# A nanobody against a RelE/StbE toxin

A tyrosine sits on a strand near the start of our target, between a few exposed N-terminal residues and a helical surface that mixes leucines with charged side chains. The target is a RelE/StbE family mRNA interferase toxin from a Spirochaetota bacterium, possibly just one domain of it, and our binder is a nanobody. Every structure and binding effect here comes from computation, and none from measurement.

The target: MYTLIYDNDALKVLKRMDKQDRRLIIDSLDKLILSYTPALEMELSKTGKLKKLKGQWAGFYRLHFRSFLIIYKKYKDKLVILIVRIGNRKDVYR

The starting nanobody: QVQLVESGGGLVQVGGSLRLSCVVSGSFFSNIKIGWYRQAPGKRREMVADIIGDELIDYAGSVKGRFTISRDNAKKTSYLQMNNVKPEDTGVYYCRLITGPQYWGQGTQVTVSS

Here is the predicted structure of the unmutated complex.
Amino acid sequence: MYTLIYDNDALKVLKRMDKQDRRLIIDSLDKLILSYTPALEMELSKTGKLKKLKGQWAGFYRLHFRSFLIIYKKYKDKLVILIVRIGNRKDVYR
Amino acid sequence: QVQLVESGGGLVQVGGSLRLSCVVSGSFFSNIKIGWYRQAPGKRREMVADIIGDELIDYAGSVKGRFTISRDNAKKTSYLQMNNVKPEDTGVYYCRLITGPQYWGQGTQVTVSS
């Protein structure tokens, strides 16, 4: 079980987003955190929605949701949202 | 041990104001989502307002323009300022951390009298 925490830069991006997109992202993250288990991670990975990053980004996760890309890290009992982006789903973090 | 303690409830006349407080202990506080919910007798608990950081605030339509949510990170406290209260605002008010574990306060009763 994790506490969902938003990095300051992620909050700034969310604040500048269209209200509907912001609500969709926040609602989706609320659902994710409430049901976050190793089984959910595995299911999301199998469907291509989640990728555990490697190399210089080891310990980070990339989540695709609709047209949004979210980078997060797990730290103890916390899940920290670091990057939120609209658009491109390319693997820019390897 | 995460604990949430609401306070500030009581009787308030229609059109009056009341300020609720929620003190959080045993958890990281900054940059997490905090929500206020209320439950009237015989009704389901409903969202009233939530806030993420200092900037991302959302209100239920029934309270928008009358209630203001805020937080003080140094005191690990969220506030709900209730202005121009109406009879339908009567209920038990709860605060909640939006986390995997469901951390709720014990609730504080608000009763709006005519």

Numbering runs sequentially along each chain, with no antibody scheme. That tyrosine is the target's Tyr6, and the nanobody reaches it with CDR1 and CDR2. Each design makes one change to the template, meaning the best design so far.

## CDR3 and the target's N terminus

We begin with G100Y. The binder's Gly100, in CDR3, makes a backbone-to-backbone hydrogen bond with the target's Tyr2. The change is predicted to be tolerated, with no real gain, so the template stays. The hydrogen bond disappears, but the new ring rests on the target's Leu34, and the binder's Asp50 pairs with target Arg23. These gains may offset the loss.

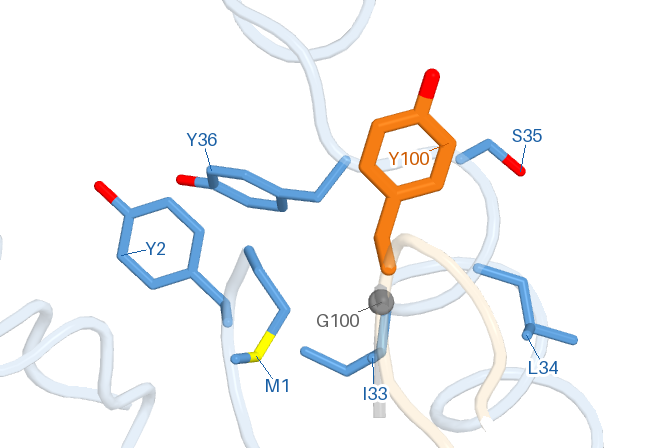
G100Y near the target's Met1, Tyr2 and Leu34, with the old side chain gray, the new one orange and target residues blue. Dashes in these pictures mark polar contacts in a single prediction; the description keeps to bonds found in a majority of the models.

Next door, P101T replaces a proline that lies against the target's Met1. The modelled interaction gets stronger, and this becomes the template. Thr101 only grazes target Leu34, but over in CDR2, Asp50 gains a salt bridge to target Arg23, and Asp58 gains one to target Arg22. Perhaps removing the rigid proline lets the whole nanobody settle differently.

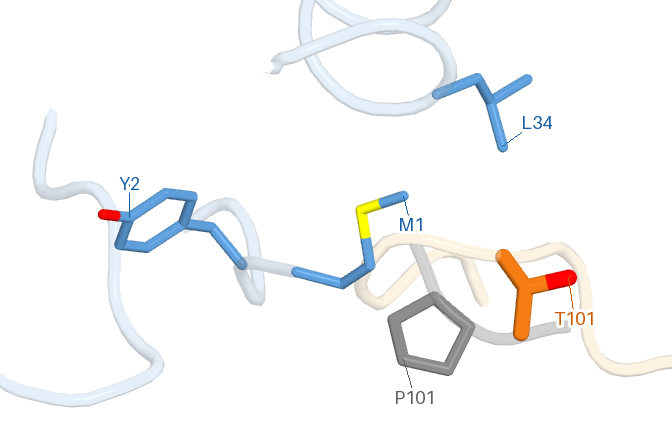
P101T with the target's Met1, Tyr2 and Leu34.

G100F returns to the glycine that bonds to the target's Tyr2. It is expected to reduce affinity, and we keep glycine. The backbone bond survives and the ring lies against target Met1, so no lost contact explains the result.

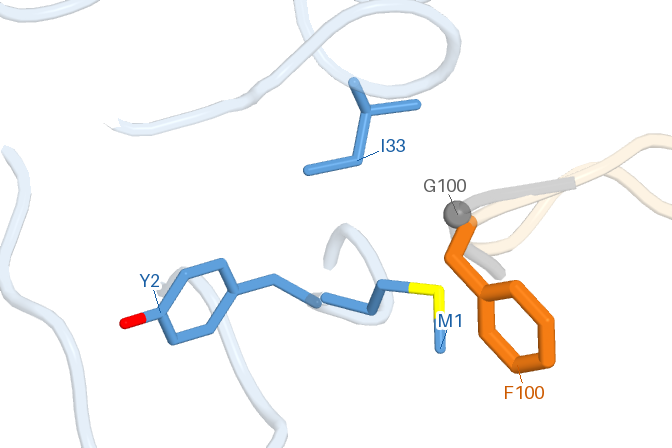
G100F beside the target's Met1, Tyr2 and Ile33.

## CDR2 and the basic patch

D50G removes the binder aspartate that now pairs with the target's Arg23. The modelled interaction gets weaker, so Asp50 stays. Glycine makes no lasting contact, and other CDR2 links go too: Asp58 to target Arg22, Leu56 to target Leu11, and Tyr59 to target Lys19. The carboxylate probably helps hold this whole loop against the positive surface.

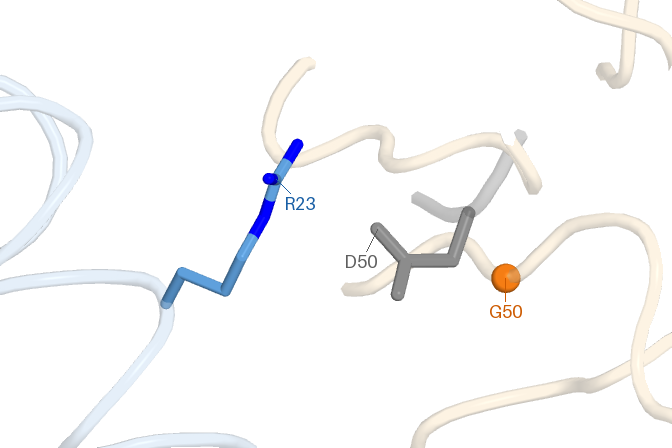
D50G opposite the target's Arg23.

Now take Y59E, where the binder's Tyr59 hydrogen-bonds through its backbone to the target's Lys19. Predicted affinity hardly moves, and the template is unchanged. Glutamate makes the same backbone bond and no salt bridge. An added negative charge presumably helps only if it reaches a partner.

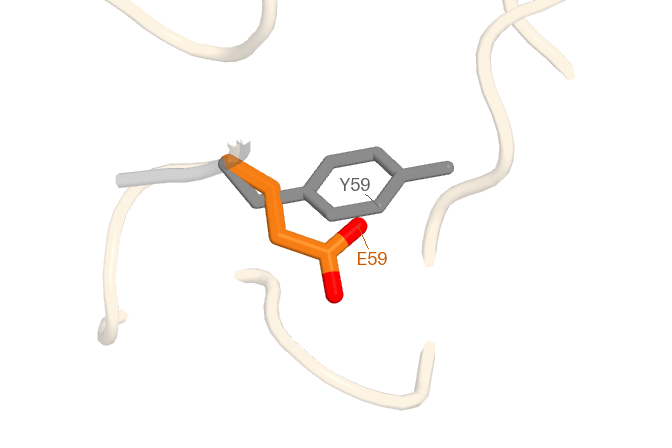
Y59E, with no target residue close enough to be drawn.

## The two flanks of the site

Back in CDR3, T99S trims a threonine that leans on the target's Thr3. This is predicted to be advantageous, and we carry it forward. Ser99 keeps the contact and adds a hydrogen bond to Thr3, while the binder's Arg96 pairs with target Asp30. Without the methyl group, the hydroxyl may be freer to face its partner.

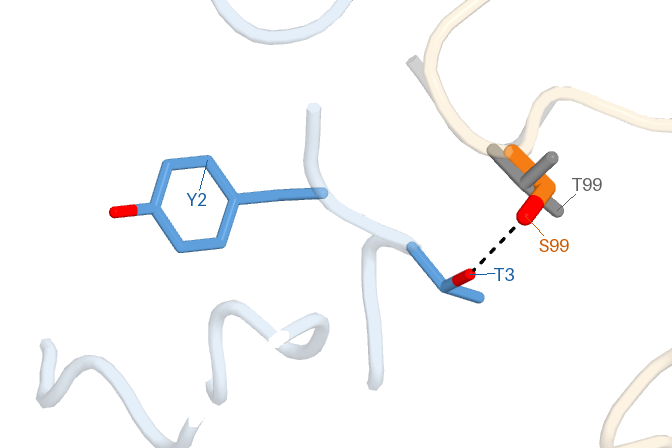
T99S next to the target's Tyr2 and Thr3.

Q102E puts a charge on the CDR3 glutamine that touches the target's Leu34. The modelled interaction stays about level, and the template keeps glutamine. Glu102 only brushes the leucine, which has nothing to offer a carboxylate.

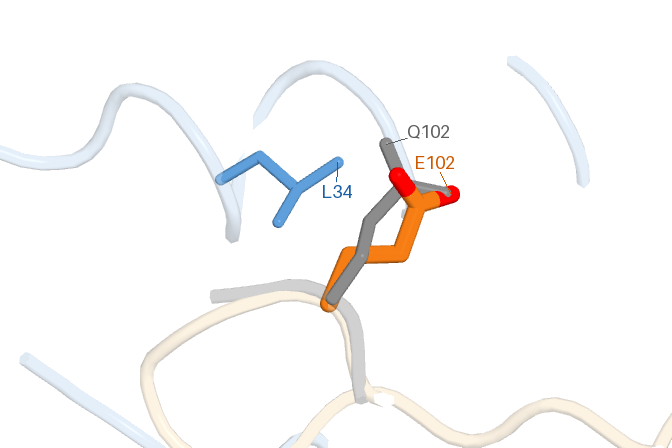
Q102E and the target's Leu34.

On the other flank, D58E lengthens the binder aspartate that bridges to the target's Arg22 and Arg23. The change is predicted to be tolerated, but it is not adopted. Glu58 keeps the Arg22 salt bridge and lies along target Lys19 and Arg23, while the Arg23 bridge and the binder's Tyr59 backbone bond are lost. The patch seems able to accommodate either acid.

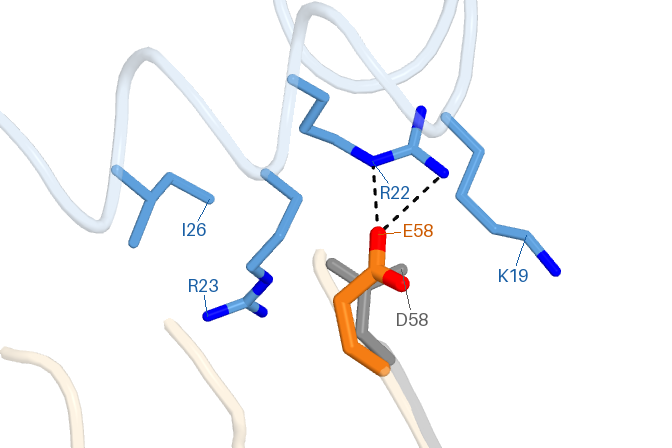
D58E among the target's Lys19, Arg22, Arg23 and Ile26.

With Q102Y we revisit the glutamine against the target's Leu34. This one is expected to enhance affinity, and it joins the template. Tyr102 contacts the same leucine, while the bridge from binder Arg96 to target Asp30 drops out. A broad aromatic face likely covers a leucine better than either glutamine or glutamate can.

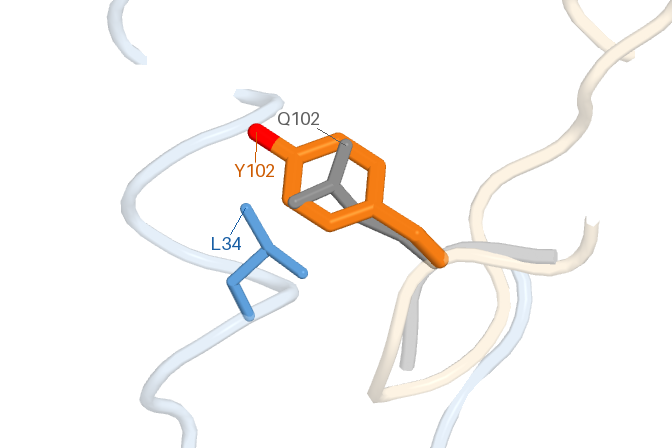
Q102Y with the target's Leu34.

## Around Tyr6 and the strand

I52M changes the CDR2 isoleucine nestled among the target's Tyr6, Leu11 and Ile26. It is predicted to be severely damaging, and isoleucine stays. Methionine touches the same residues, but the binder's Asn31 loses its backbone-to-backbone bond with Tyr6. The longer, more flexible side chain may fit this spot poorly and disturb the neighbouring strand contact.

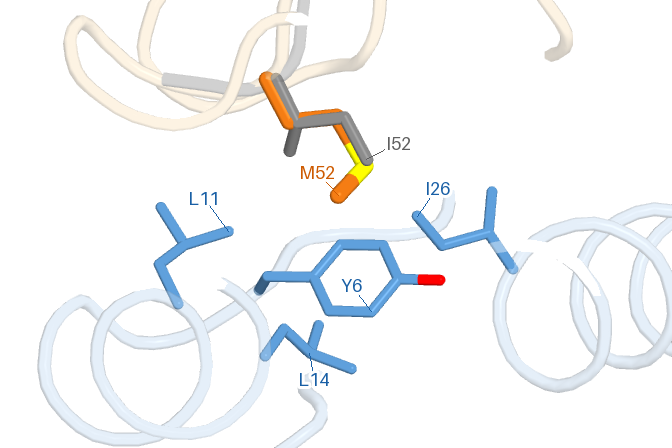
I52M amid the target's Tyr6, Leu11, Leu14 and Ile26.

N31G strips that CDR1 asparagine, which bonds to the backbone of target Tyr6 and to target Asn8. Expected affinity is much the same, and the template stands. Glycine keeps only the backbone-to-backbone bond with Tyr6. The side chain's hydrogen bonds apparently add little, perhaps because water can satisfy those groups about as well.

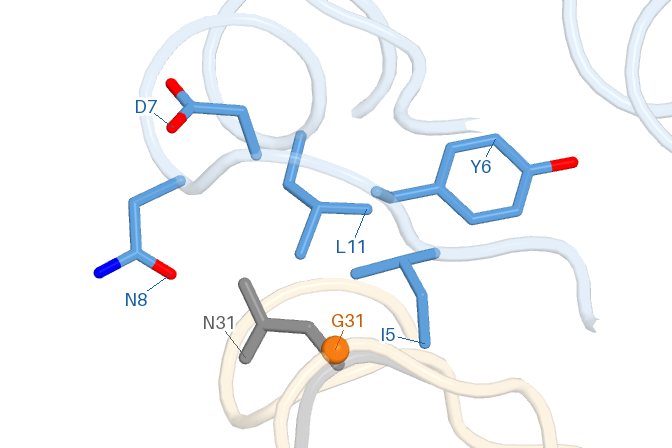
N31G alongside the target's Ile5, Tyr6, Asp7 and Asn8.

S27H alters a CDR1 serine with no lasting target contact. The effect is predicted to be neutral, so we retain serine. Histidine touches and hydrogen-bonds to the target's Thr3, and the binder's Ile32 reaches Thr3 as well. Why these extra contacts bring no benefit is unclear.

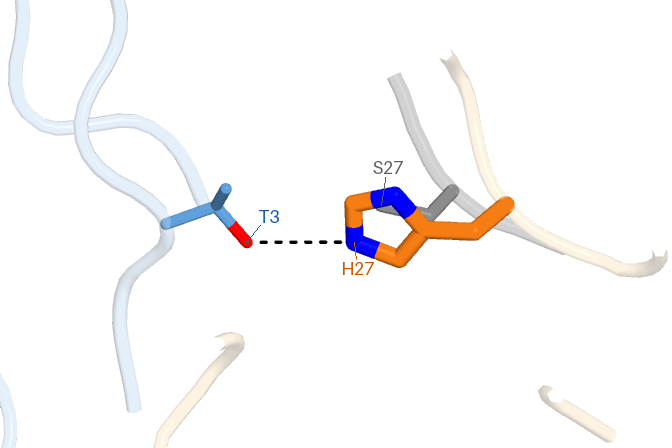
S27H and the target's Thr3.

G100S gives a small side chain to the CDR3 glycine bonded to the target's Tyr2. The modelled interaction gets much weaker, and glycine remains. Ser100 keeps the backbone bond, adds another bond to Tyr2 and contacts target Met1, but binder Ser99 loses its hydrogen bond to target Thr3. The binder's Lys64 also sits close to the like-charged target Lys19. Size alone cannot explain this position, since tyrosine is tolerated in the starting template. Serine and phenylalanine both press on Met1, whereas tyrosine turns to Leu34, so crowding toward Met1 may be the trouble.

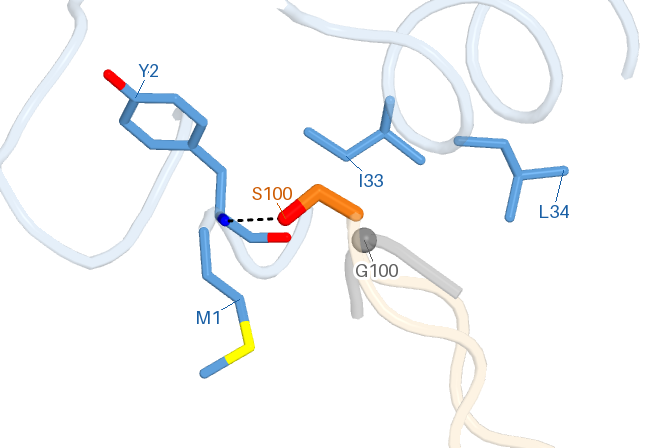
G100S near the target's Met1, Tyr2, Ile33 and Leu34.

S99M replaces the binder serine that hydrogen-bonds to the target's Thr3. The prediction is that this is damaging, so Ser99 stays. Methionine still touches Thr3 but cannot supply the hydroxyl. Threonine also lacks that bond in the model, which suggests that serine's advantage over both comes from making it.

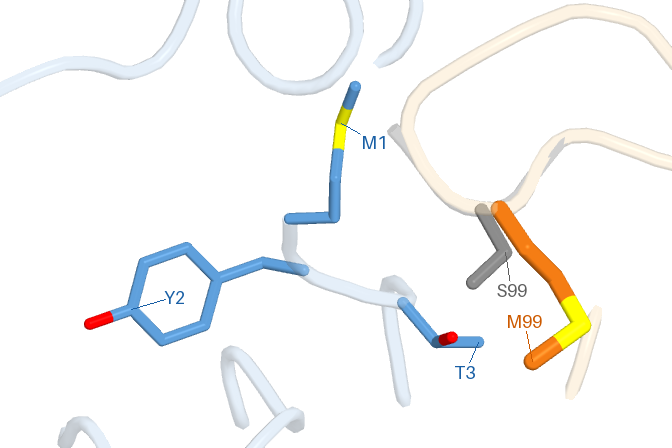
S99M with the target's Met1, Tyr2 and Thr3.

In CDR1, F28I swaps out the ring that rests on the target's Ile5 and Lys78. Modelled binding is essentially unchanged, and we keep phenylalanine. Isoleucine covers the same residues, so a hydrophobic side chain seems sufficient here, aromatic or not.

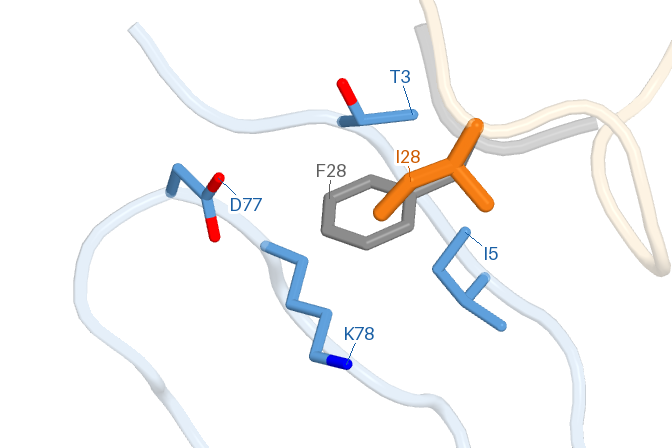
F28I by the target's Thr3, Ile5, Asp77 and Lys78.

I52L moves a branch point in the binder isoleucine that meets the target's Tyr6, Leu11 and Ile26. We expect reduced affinity from this change, and it is set aside. Leucine keeps those partners, while binder Lys64 comes close to target Lys19. Since methionine also loses ground with the same partners, the site probably prefers isoleucine's particular shape, branched right next to the backbone.

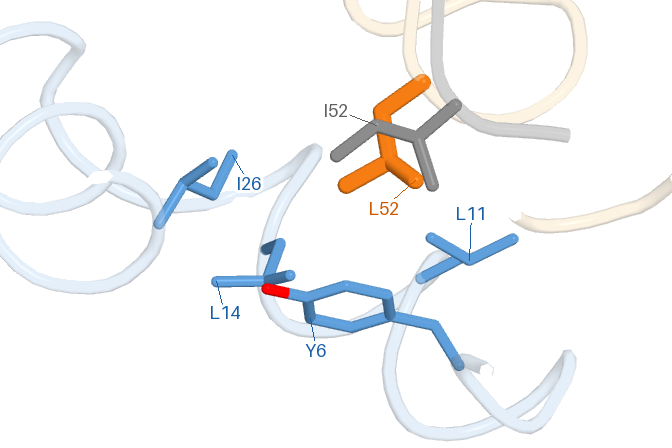
I52L among the target's Tyr6, Leu11, Leu14 and Ile26.

## What this target wants

The best design overall is T99S+P101T+Q102Y, with all its changes in CDR3. Its modelled interaction is much stronger than that of the starting nanobody, and its interface is predicted with confidence.

Its sequence: QVQLVESGGGLVQVGGSLRLSCVVSGSFFSNIKIGWYRQAPGKRREMVADIIGDELIDYAGSVKGRFTISRDNAKKTSYLQMNNVKPEDTGVYYCRLISGTYYWGQGTQVTVSS

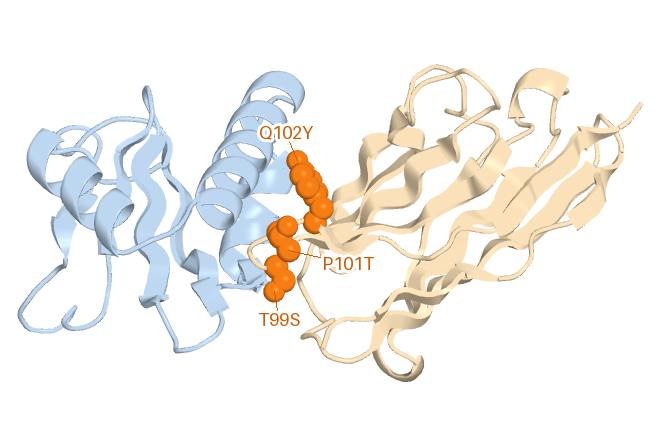
The final complex, with the target pale blue, the binder pale orange and the side chains that differ from the start as orange spheres.

At the centre, the predictions favor isoleucine at binder position 52, against the target's Tyr6, Leu11 and Ile26. In CDR1, position 31 pairs its backbone with target Tyr6 and needs little from its side chain, while either hydrophobic residue tried at 28 serves to cover target Ile5 and Lys78.

Facing the basic patch, they favor keeping binder Asp50 for the target's Arg23, with either acid at 58. The final model also pairs binder Glu55 with target Lys15 and binder Lys33 with target Asp30, and lays binder Leu56 over target Leu11 and Leu14, though no design tests these positions.

In CDR3, they favor serine at 99 to bond with the target's Thr3, glycine at 100 against the backbone of target Tyr2, threonine over proline at 101, and tyrosine at 102 to cover target Leu34.

The predictions argue against removing the acid at binder position 50, putting methionine or leucine at 52, putting methionine at 99, or placing serine or phenylalanine at 100. Extra charges without a partner, and extra contacts for their own sake, bring no predicted gain.